Mutating a nanobody against a putative sterol carrier protein

The target is a putative sterol carrier protein from Bacteroidota, possibly a single domain of it.

Target sequence: MTFEELTEKIKSLAAAKGGLGSSIKFATDNGNILIGTDGVVTNADDAADCTISVSMSDLQGLMSGDLNPMTAFMFGKIKVSGDMGVAMKLKDLF

Starting nanobody, numbered sequentially: QVQLQESGGGLVQAGGSLRLSCAASGSSIKDAFAGWYRQAPGKQREFVAISAGDRTKYAGSVKGRFTISRDNAKNTVYLQMNSLEPEDTAVYYCNVLRGKDYYWGQGTQVTVSA

The predicted pose of the binder on its target:
């Protein structure tokens, strides 16, 4: 899945949910995917309430359910900065 | 459902120690992720420590000072906090992830005076 395809998939998920009430940014090796508080998705490198550093492949694994988010956190496949409570809302998005 | 009750917070001077407890009821937490998070006034909630099975992970700011542990027979998670500093002042929350559901306690206040 390309970065553009992944961004479009995340736009679809965020639109269906209507946002999470907080902003979250995925910082990937191919770029940023920022979900605003209202669910609007951009590729800007702006500040977010929570930033998740993750590879493109691990992000796809999280989205598919092949990678458990807490396992990923325990093993360092994701790094979380900012509001950890926001990061835990990811289960509601995916 | 899992219900969580934190206890053990309070006022302590810098250099002191506290032990937090998180008693779970409803379901066993034996096979769950269980952890501690904190939120200082005007700041975002941050990760402190997490336990899953025999694995643990700590935030860098608390590593070497704090120890997470469990007593599965009591269905309880602990956080031993040593060498406390004023920047450790926060409301501490217990969290359990069982299956796909997160459970939070109401929090316990820890205040560290200089």
């Amino acid at each position: 899945m390309t970065f553009e395809e992944l961004t479009e998939k995340i736009k679809s998920l965020a639109a269906a949910k209507g946002g999470l009430g907080s902003s979250i940014k995925f910082a990937t090796d191919n770029g940023n995917i920022l979900i605003g508080t209202d669910g609007v998705v951009t590729n800007a490198d702006d500040a977010a309430d929570c930033t998740i550093s993750v590879s493109m492949s691990d992000l796809q694994g999280l989205m598919s359910g092949d990678l458990n988010p807490m396992t990923a956190f325990m093993f360092g496949k994701i790094k979380v900065s900012g509001d950890m409570g926001v990061a835990m809302k990811l289960k509601d998005l995916f | 459902q899992v219900q969580l009750q934190e206890s053990g917070g309070g006022l302590v001077q810098a250099g002191g120690s506290l032990r937090l407890s998180c008693a779970a009821s409803g379901s066993s937490i034996k096979d769950a992720f269980a952890g501690w998070y904190r939120q200082a006034p005007g700041k975002q909630r941050e990760f402190v420590a997490i336990s899953a099975g025999d694995r643990t992970k700590y935030a860098g700011s608390v590593k070497g000072r704090f120890t997470i542990s469990r007593d599965n027979a009591k269905n309880t998670v602990y956080l031993q906090m040593n060498s406390l500093e004023p920047e450790d002042t926060a409301v501490y929350y217990c969290n359990v992830l069982r299956g796909k559901d997160y459970y939070w306690g109401q929090g316990t206040q820890v205040t560290v005076s200089a």

All structures and outcomes here are computed, and none has been tested by experiment.

The first candidate carries Leu97→Tyr in the binder's CDR3. Prediction places it far above the starting design, and it becomes the reference, the design on which further mutations are made. With leucine, the nanobody has no reliable modelled position on the target. With tyrosine it docks, resting the new ring against target Pro69 and Met70. A broad aromatic face probably suits these nonpolar helical residues better than a branched side chain does.

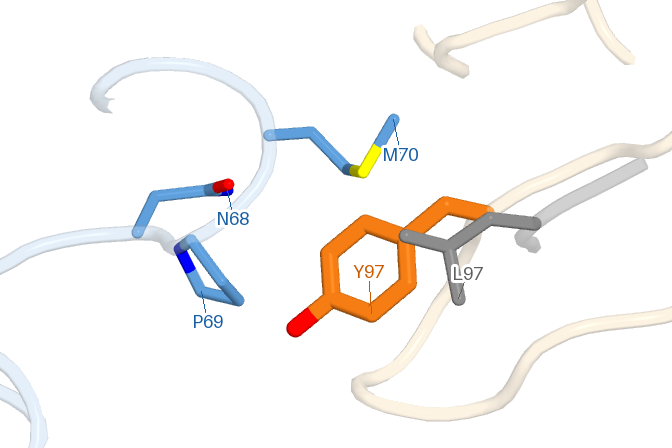
Leu97→Tyr beside target Asn68, Pro69 and Met70, with the old side chain gray, the new one orange and target residues blue. Only one of the repeated predictions is pictured each time, with dashes for its possible hydrogen bonds; some don't hold up in repeat predictions, and the text doesn't count them.

After Asn95→Ser, also in CDR3, the binder is expected to lose affinity relative to the reference. Asparagine lies against target Met88, whereas serine makes no lasting contact, apparently being too short to reach. Asn95 stays.

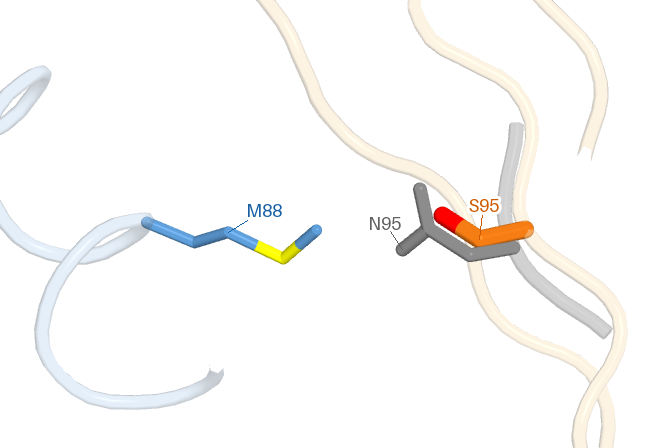
Asn95→Ser with target Met88.

With Asp31→Asn + Lys100→Arg + Tyr102→Ala, predicted binding falls steeply. Binder Tyr102 covers target Met70, Met88 and Lys91, but alanine only grazes the lysine. The binder also loses its Asp101 salt bridge to Lys91 and the contacts of Ala52 and Asn95. Arg100 gains a hydrogen bond to the Lys91 backbone, and CDR1 position 31 remains off the interface. Removing the ring is the likeliest cause, though it is not tested alone.

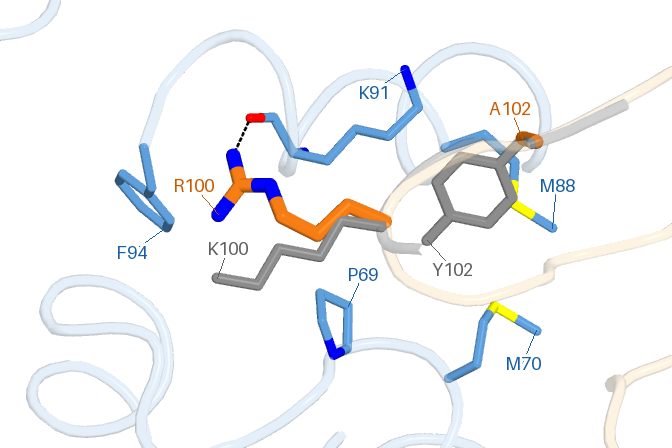
Tyr102→Ala and Lys100→Arg with target Pro69, Met70, Met88, Lys91 and Phe94.

Ser51→Arg + Thr56→Ala + Tyr102→Arg leaves a much weaker predicted binder. No dependable pose remains. The two CDR2 residues only brush target Met74 in the reference, so the larger loss may be at position 102, where a positive charge replaces a ring lying among methionines and a lysine.

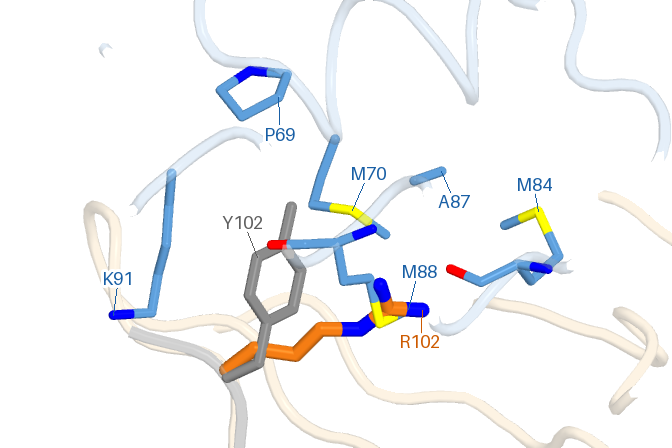
Tyr102→Arg, laid onto the reference pose, with target Met70, Met88 and Lys91.

Prediction puts Ile50→Leu + Ser51→Pro + Arg55→Gly far below the reference, again without a settled pose. In the reference, binder Ile50 lies on target Met74 and Arg55 on target Phe75. Glycine removes the latter side chain and proline may distort CDR2, but their effects cannot be separated.

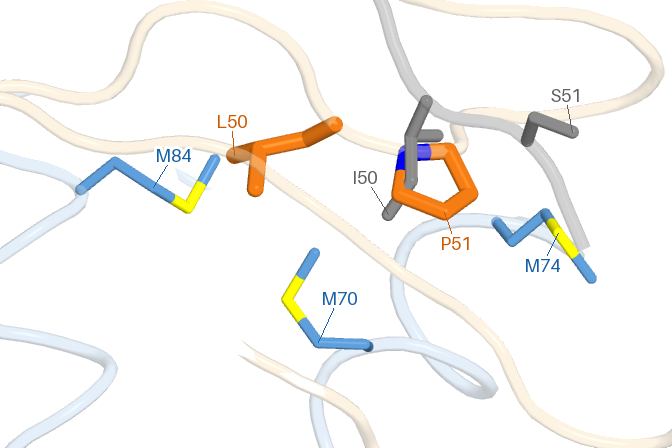
Ile50→Leu and Ser51→Pro with target Met70, Met74 and Met84.

After Phe33→Ile + Ser51→Met + Ala52→Ile, the modelled affinity is lower. In CDR1, Phe33 spans target Met70 and Thr71, while isoleucine reaches only Met70. The bulkier residues at 51 and 52 find nothing beyond target Met74, and the binder's Asn95 and Tyr97 lose Met88 and Pro69, respectively. Extra hydrophobic bulk in CDR2 does not seem to compensate.

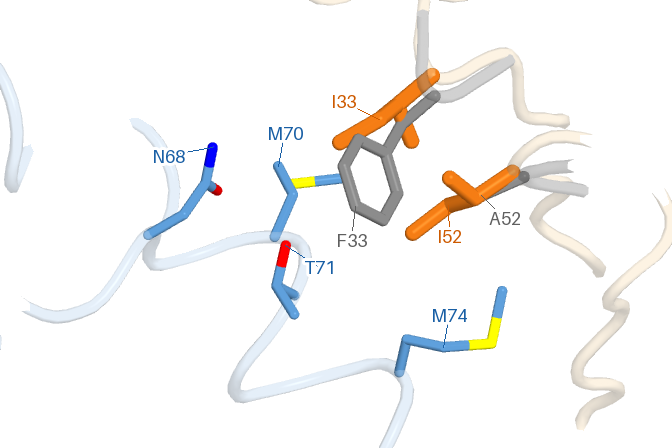
Phe33→Ile and Ala52→Ile with target Met70, Thr71 and Met74.

With Phe33→Asn + Ala52→Leu + Tyr102→Trp, computed binding drops sharply. Tryptophan adds contact with target Pro69 and a hydrogen bond to the Met88 backbone, and binder Tyr97 reaches target Asn68. However, Asn33 gives up Thr71, Leu52 only skims Thr71 and Met74, and Asn95 leaves Met88. New contacts in one loop can accompany a poorer interface overall.

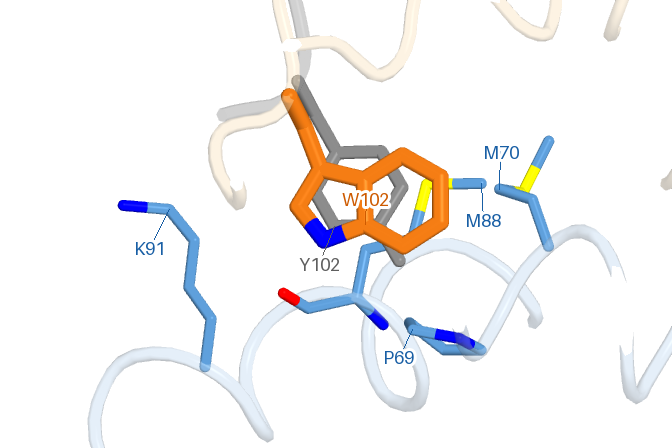
Tyr102→Trp with target Pro69, Met70, Met88 and Lys91.

Thr56→Leu + Tyr97→Val + Tyr102→Asn gives a far weaker binder in prediction. Val97 keeps target Met70 but loses Pro69, Asn102 scarcely reaches Met88 and Lys91, and Leu56 remains marginal. Binder Asn95 and the framework residues Tyr37 and Gln44 lose contacts too, suggesting that the two CDR3 rings help seat the whole nanobody.

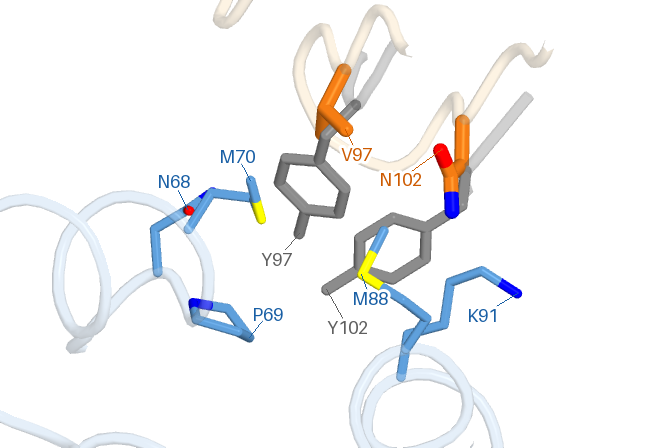
Tyr102→Asn and Tyr97→Val with target Pro69, Met70, Met88 and Lys91.

Prediction ranks Phe33→His + Lys100→Arg + Tyr102→Phe above the reference, and this candidate replaces it. Histidine preserves the packing on target Met70 and Thr71 while hydrogen bonding to both the side chain and backbone of Thr71. Phe102 keeps the tyrosine's partners, so the hydroxyl appears dispensable, and Arg100 only brushes target Gly65 and Lys91. Elsewhere, binder Arg45 gains a backbone hydrogen bond to target Asp83, and Tyr97 reaches Asn68. The polar ring at 33 is a plausible contributor, although the credit belongs to the set.

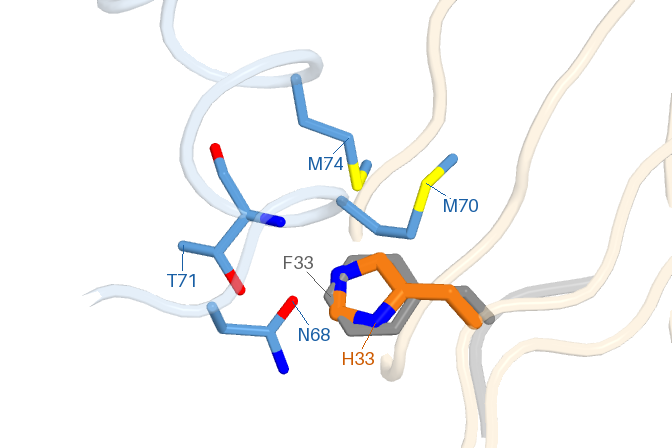
Phe33→His with target Asn68, Met70, Thr71 and Met74.

After Lys30→Ser + Ala52→Arg + Arg55→Tyr, the binder is predicted to lose much of its affinity. It no longer docks reliably. In the reference, Lys30 has no stable contact, Arg55 lies on target Phe75, and Ala52 sits against target Met74, where a long, charged arginine may be hard to accommodate.

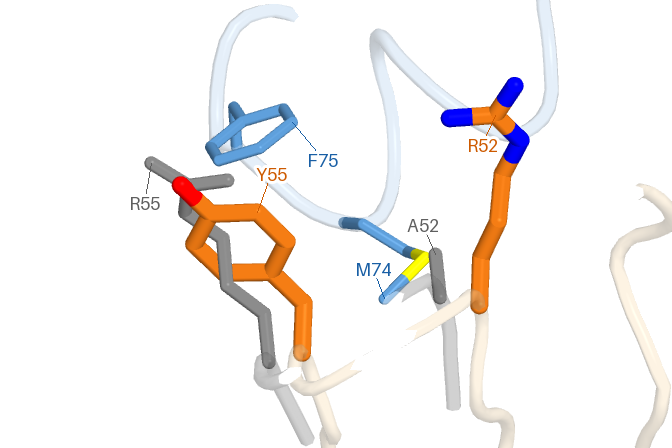
Arg55→Tyr and Ala52→Arg with target Met74 and Phe75.

With Lys57→Val + Asn95→Ile + Asp101→Ala, expected binding goes down greatly. The model finds no convincing pose. All three original residues touch the target: Lys57 lies along Phe73 and Met74, Asn95 meets Met88, and Asp101 pairs with Lys91. Valine lacks the lysine's reach and alanine the aspartate's charge, so several losses may add up.

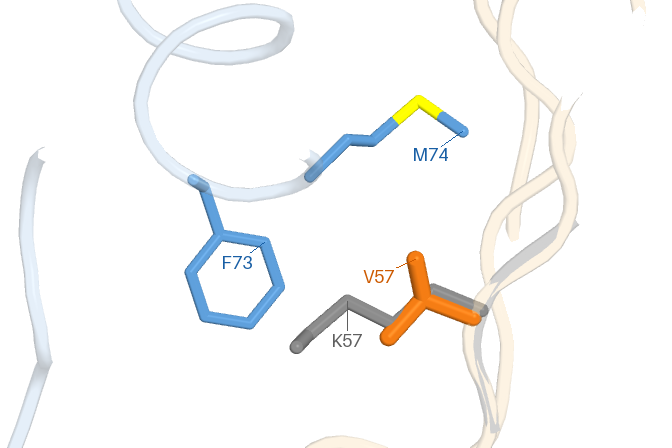
Lys57→Val, laid onto the reference pose, with target Phe73 and Met74.

Ile50→Gln + Arg55→Met + Arg100→Leu makes a far weaker predicted binder. The pose is again uncertain. Binder Arg100 is peripheral and Arg55 contacts target Phe75, while Ile50 fits against target Met70 and Met74. A polar amide probably suits those methionines poorly, though any of the three mutations could contribute.

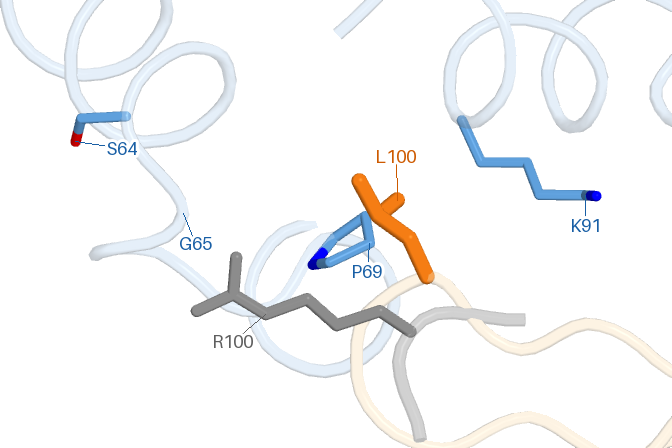
Arg100→Leu, laid onto the reference pose, with target Ser64, Gly65, Pro69 and Lys91.

Prediction places His33→Trp below the reference. The larger ring extends to target Met74, and binder Ile50 gains Phe73, but both hydrogen bonds to Thr71 disappear. Binder Ala52 also loses Met74, and Tyr97 loses Asn68. This single mutation suggests that a compact hydrogen-bonding ring is worth more here than additional surface.

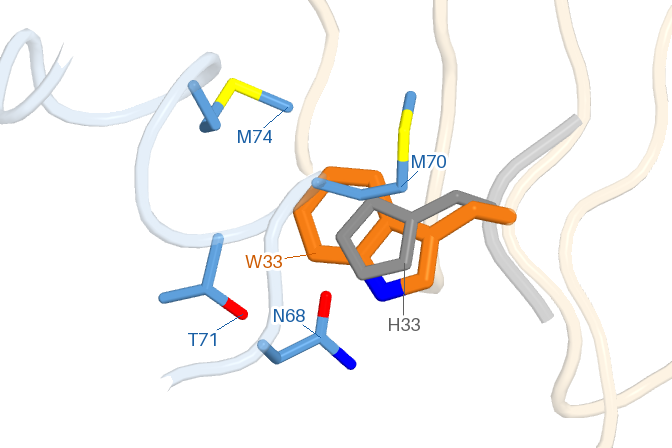
His33→Trp with target Asn68, Met70, Thr71 and Met74.

After Lys30→Ser + Arg55→Tyr + Arg98→Gln, the binder shows a predicted gain in affinity and becomes the new reference. Positions 30 and 98 have no persistent contact before or after. Tyr55 covers target Met74 as well as Phe75, which makes its ring the likely, though unproven, source of the gain. Ser30 and Tyr55 also appeared in the candidate containing Ala52→Arg, so that arginine probably caused the earlier loss.

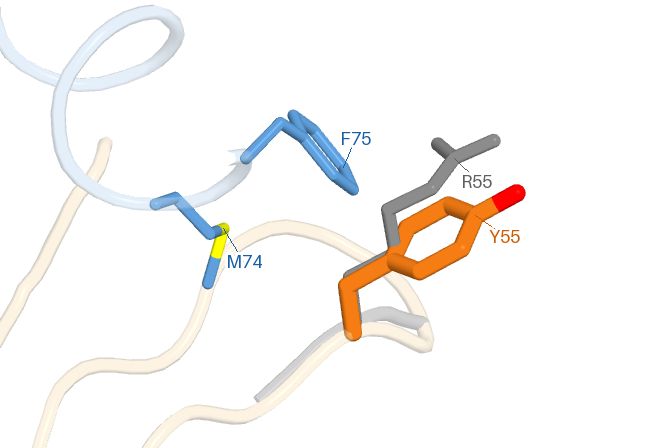
Arg55→Tyr with target Met74 and Phe75.

With Phe102→Arg, modelled binding falls a long way. This mutation alone is enough to unsettle the pose. Phenylalanine lies against target Met70, Met88 and Lys91, whereas arginine would bring charge onto the methionines and possibly repel the lysine. The result supports the earlier suspicion about arginine at this position.

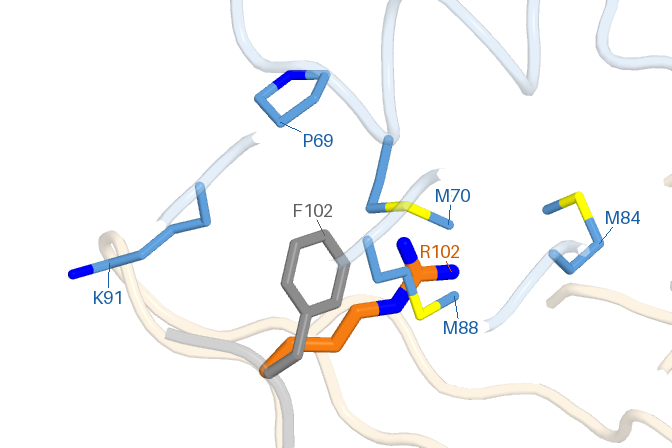
Phe102→Arg, laid onto the reference pose, with target Met70, Met88 and Lys91.

His33→Phe + Tyr55→Arg + Phe102→Leu leaves the binder much weaker in prediction. Phe33 reaches target Met74 but cannot hydrogen bond to Thr71, Arg55 loses Met74, and Leu102 loses Met70. Binder Tyr97 gains target Lys91, yet contacts made by Arg45, Ala52 and Asn95 vanish. The pattern is consistent with each of the replaced rings fitting its own site.

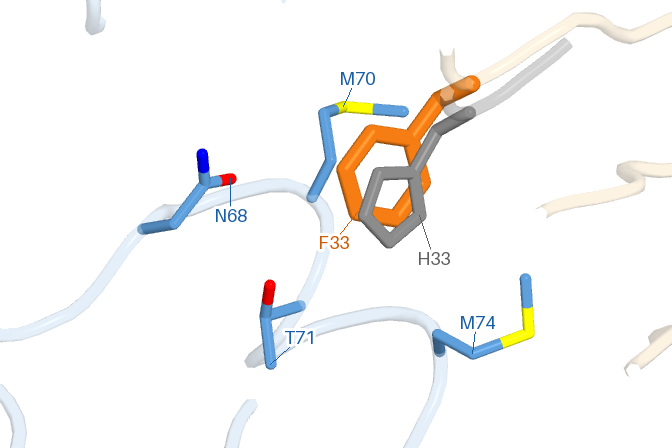
His33→Phe with target Asn68, Met70, Thr71 and Met74.

Prediction sets Asp101→Trp below the reference. The salt bridge to target Lys91 is lost, and tryptophan finds no lasting partner. Binder Arg100 now lies near Lys91, bringing like charges together. The negative charge seems more useful here than an aromatic surface, and Asp101 stays.

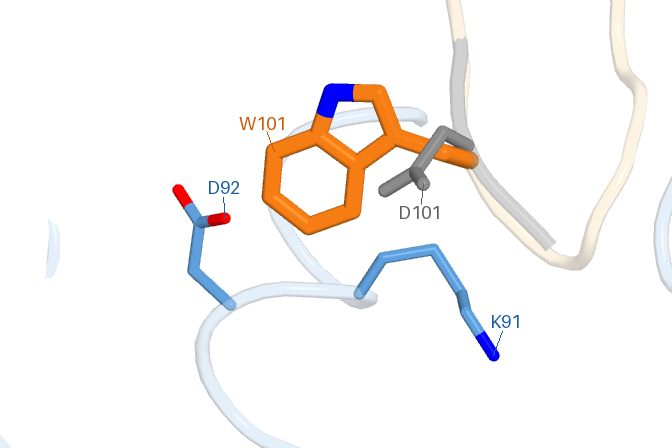
Asp101→Trp with target Lys91 and Asp92.

The best design overall carries Lys30→Ser + Phe33→His + Arg55→Tyr + Leu97→Tyr + Arg98→Gln + Lys100→Arg + Tyr102→Phe. It is predicted to bind far better than the starting nanobody, through a confidently modelled interface.

Final sequence: QVQLQESGGGLVQAGGSLRLSCAASGSSISDAHAGWYRQAPGKQREFVAISAGDYTKYAGSVKGRFTISRDNAKNTVYLQMNSLEPEDTAVYYCNVYQGRDFYWGQGTQVTVSA

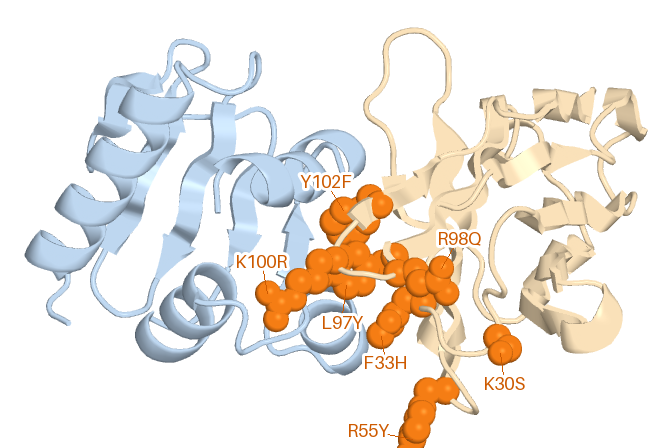
The final complex, with the target pale blue, the binder pale orange and side chains that differ from the start as orange spheres.

The predictions favor a binder that covers the target's methionine-rich helical surface with well-placed rings: Tyr97 on Asn68, Pro69 and Met70, Phe102 on Met70, Met88 and Lys91, and Tyr55 on Met74 and Phe75. They also favor specific polar partners, with binder His33 hydrogen bonding to target Thr71 and binder Asp101 pairing with target Lys91.

Around these, the preferred binder keeps a hydrophobic Ile50 and a small Ala52 against target Met74, a long Lys57 along Phe73 and Met74, and Asn95 within reach of Met88. Its framework contributes too, with Tyr37, Phe47 and Trp104 covering target Phe73, Met84 and Met88 between them, and Gln44 and Arg45 hydrogen bonding to target Asp49, Asp83 and Met84.

The predictions argue most directly against arginine at binder position 102, serine at 95, and tryptophan at 33 or 101. Evidence from combined mutations also discourages bulk or charge at 52, a polar residue at 50, and small side chains in place of the rings at 97 and 102.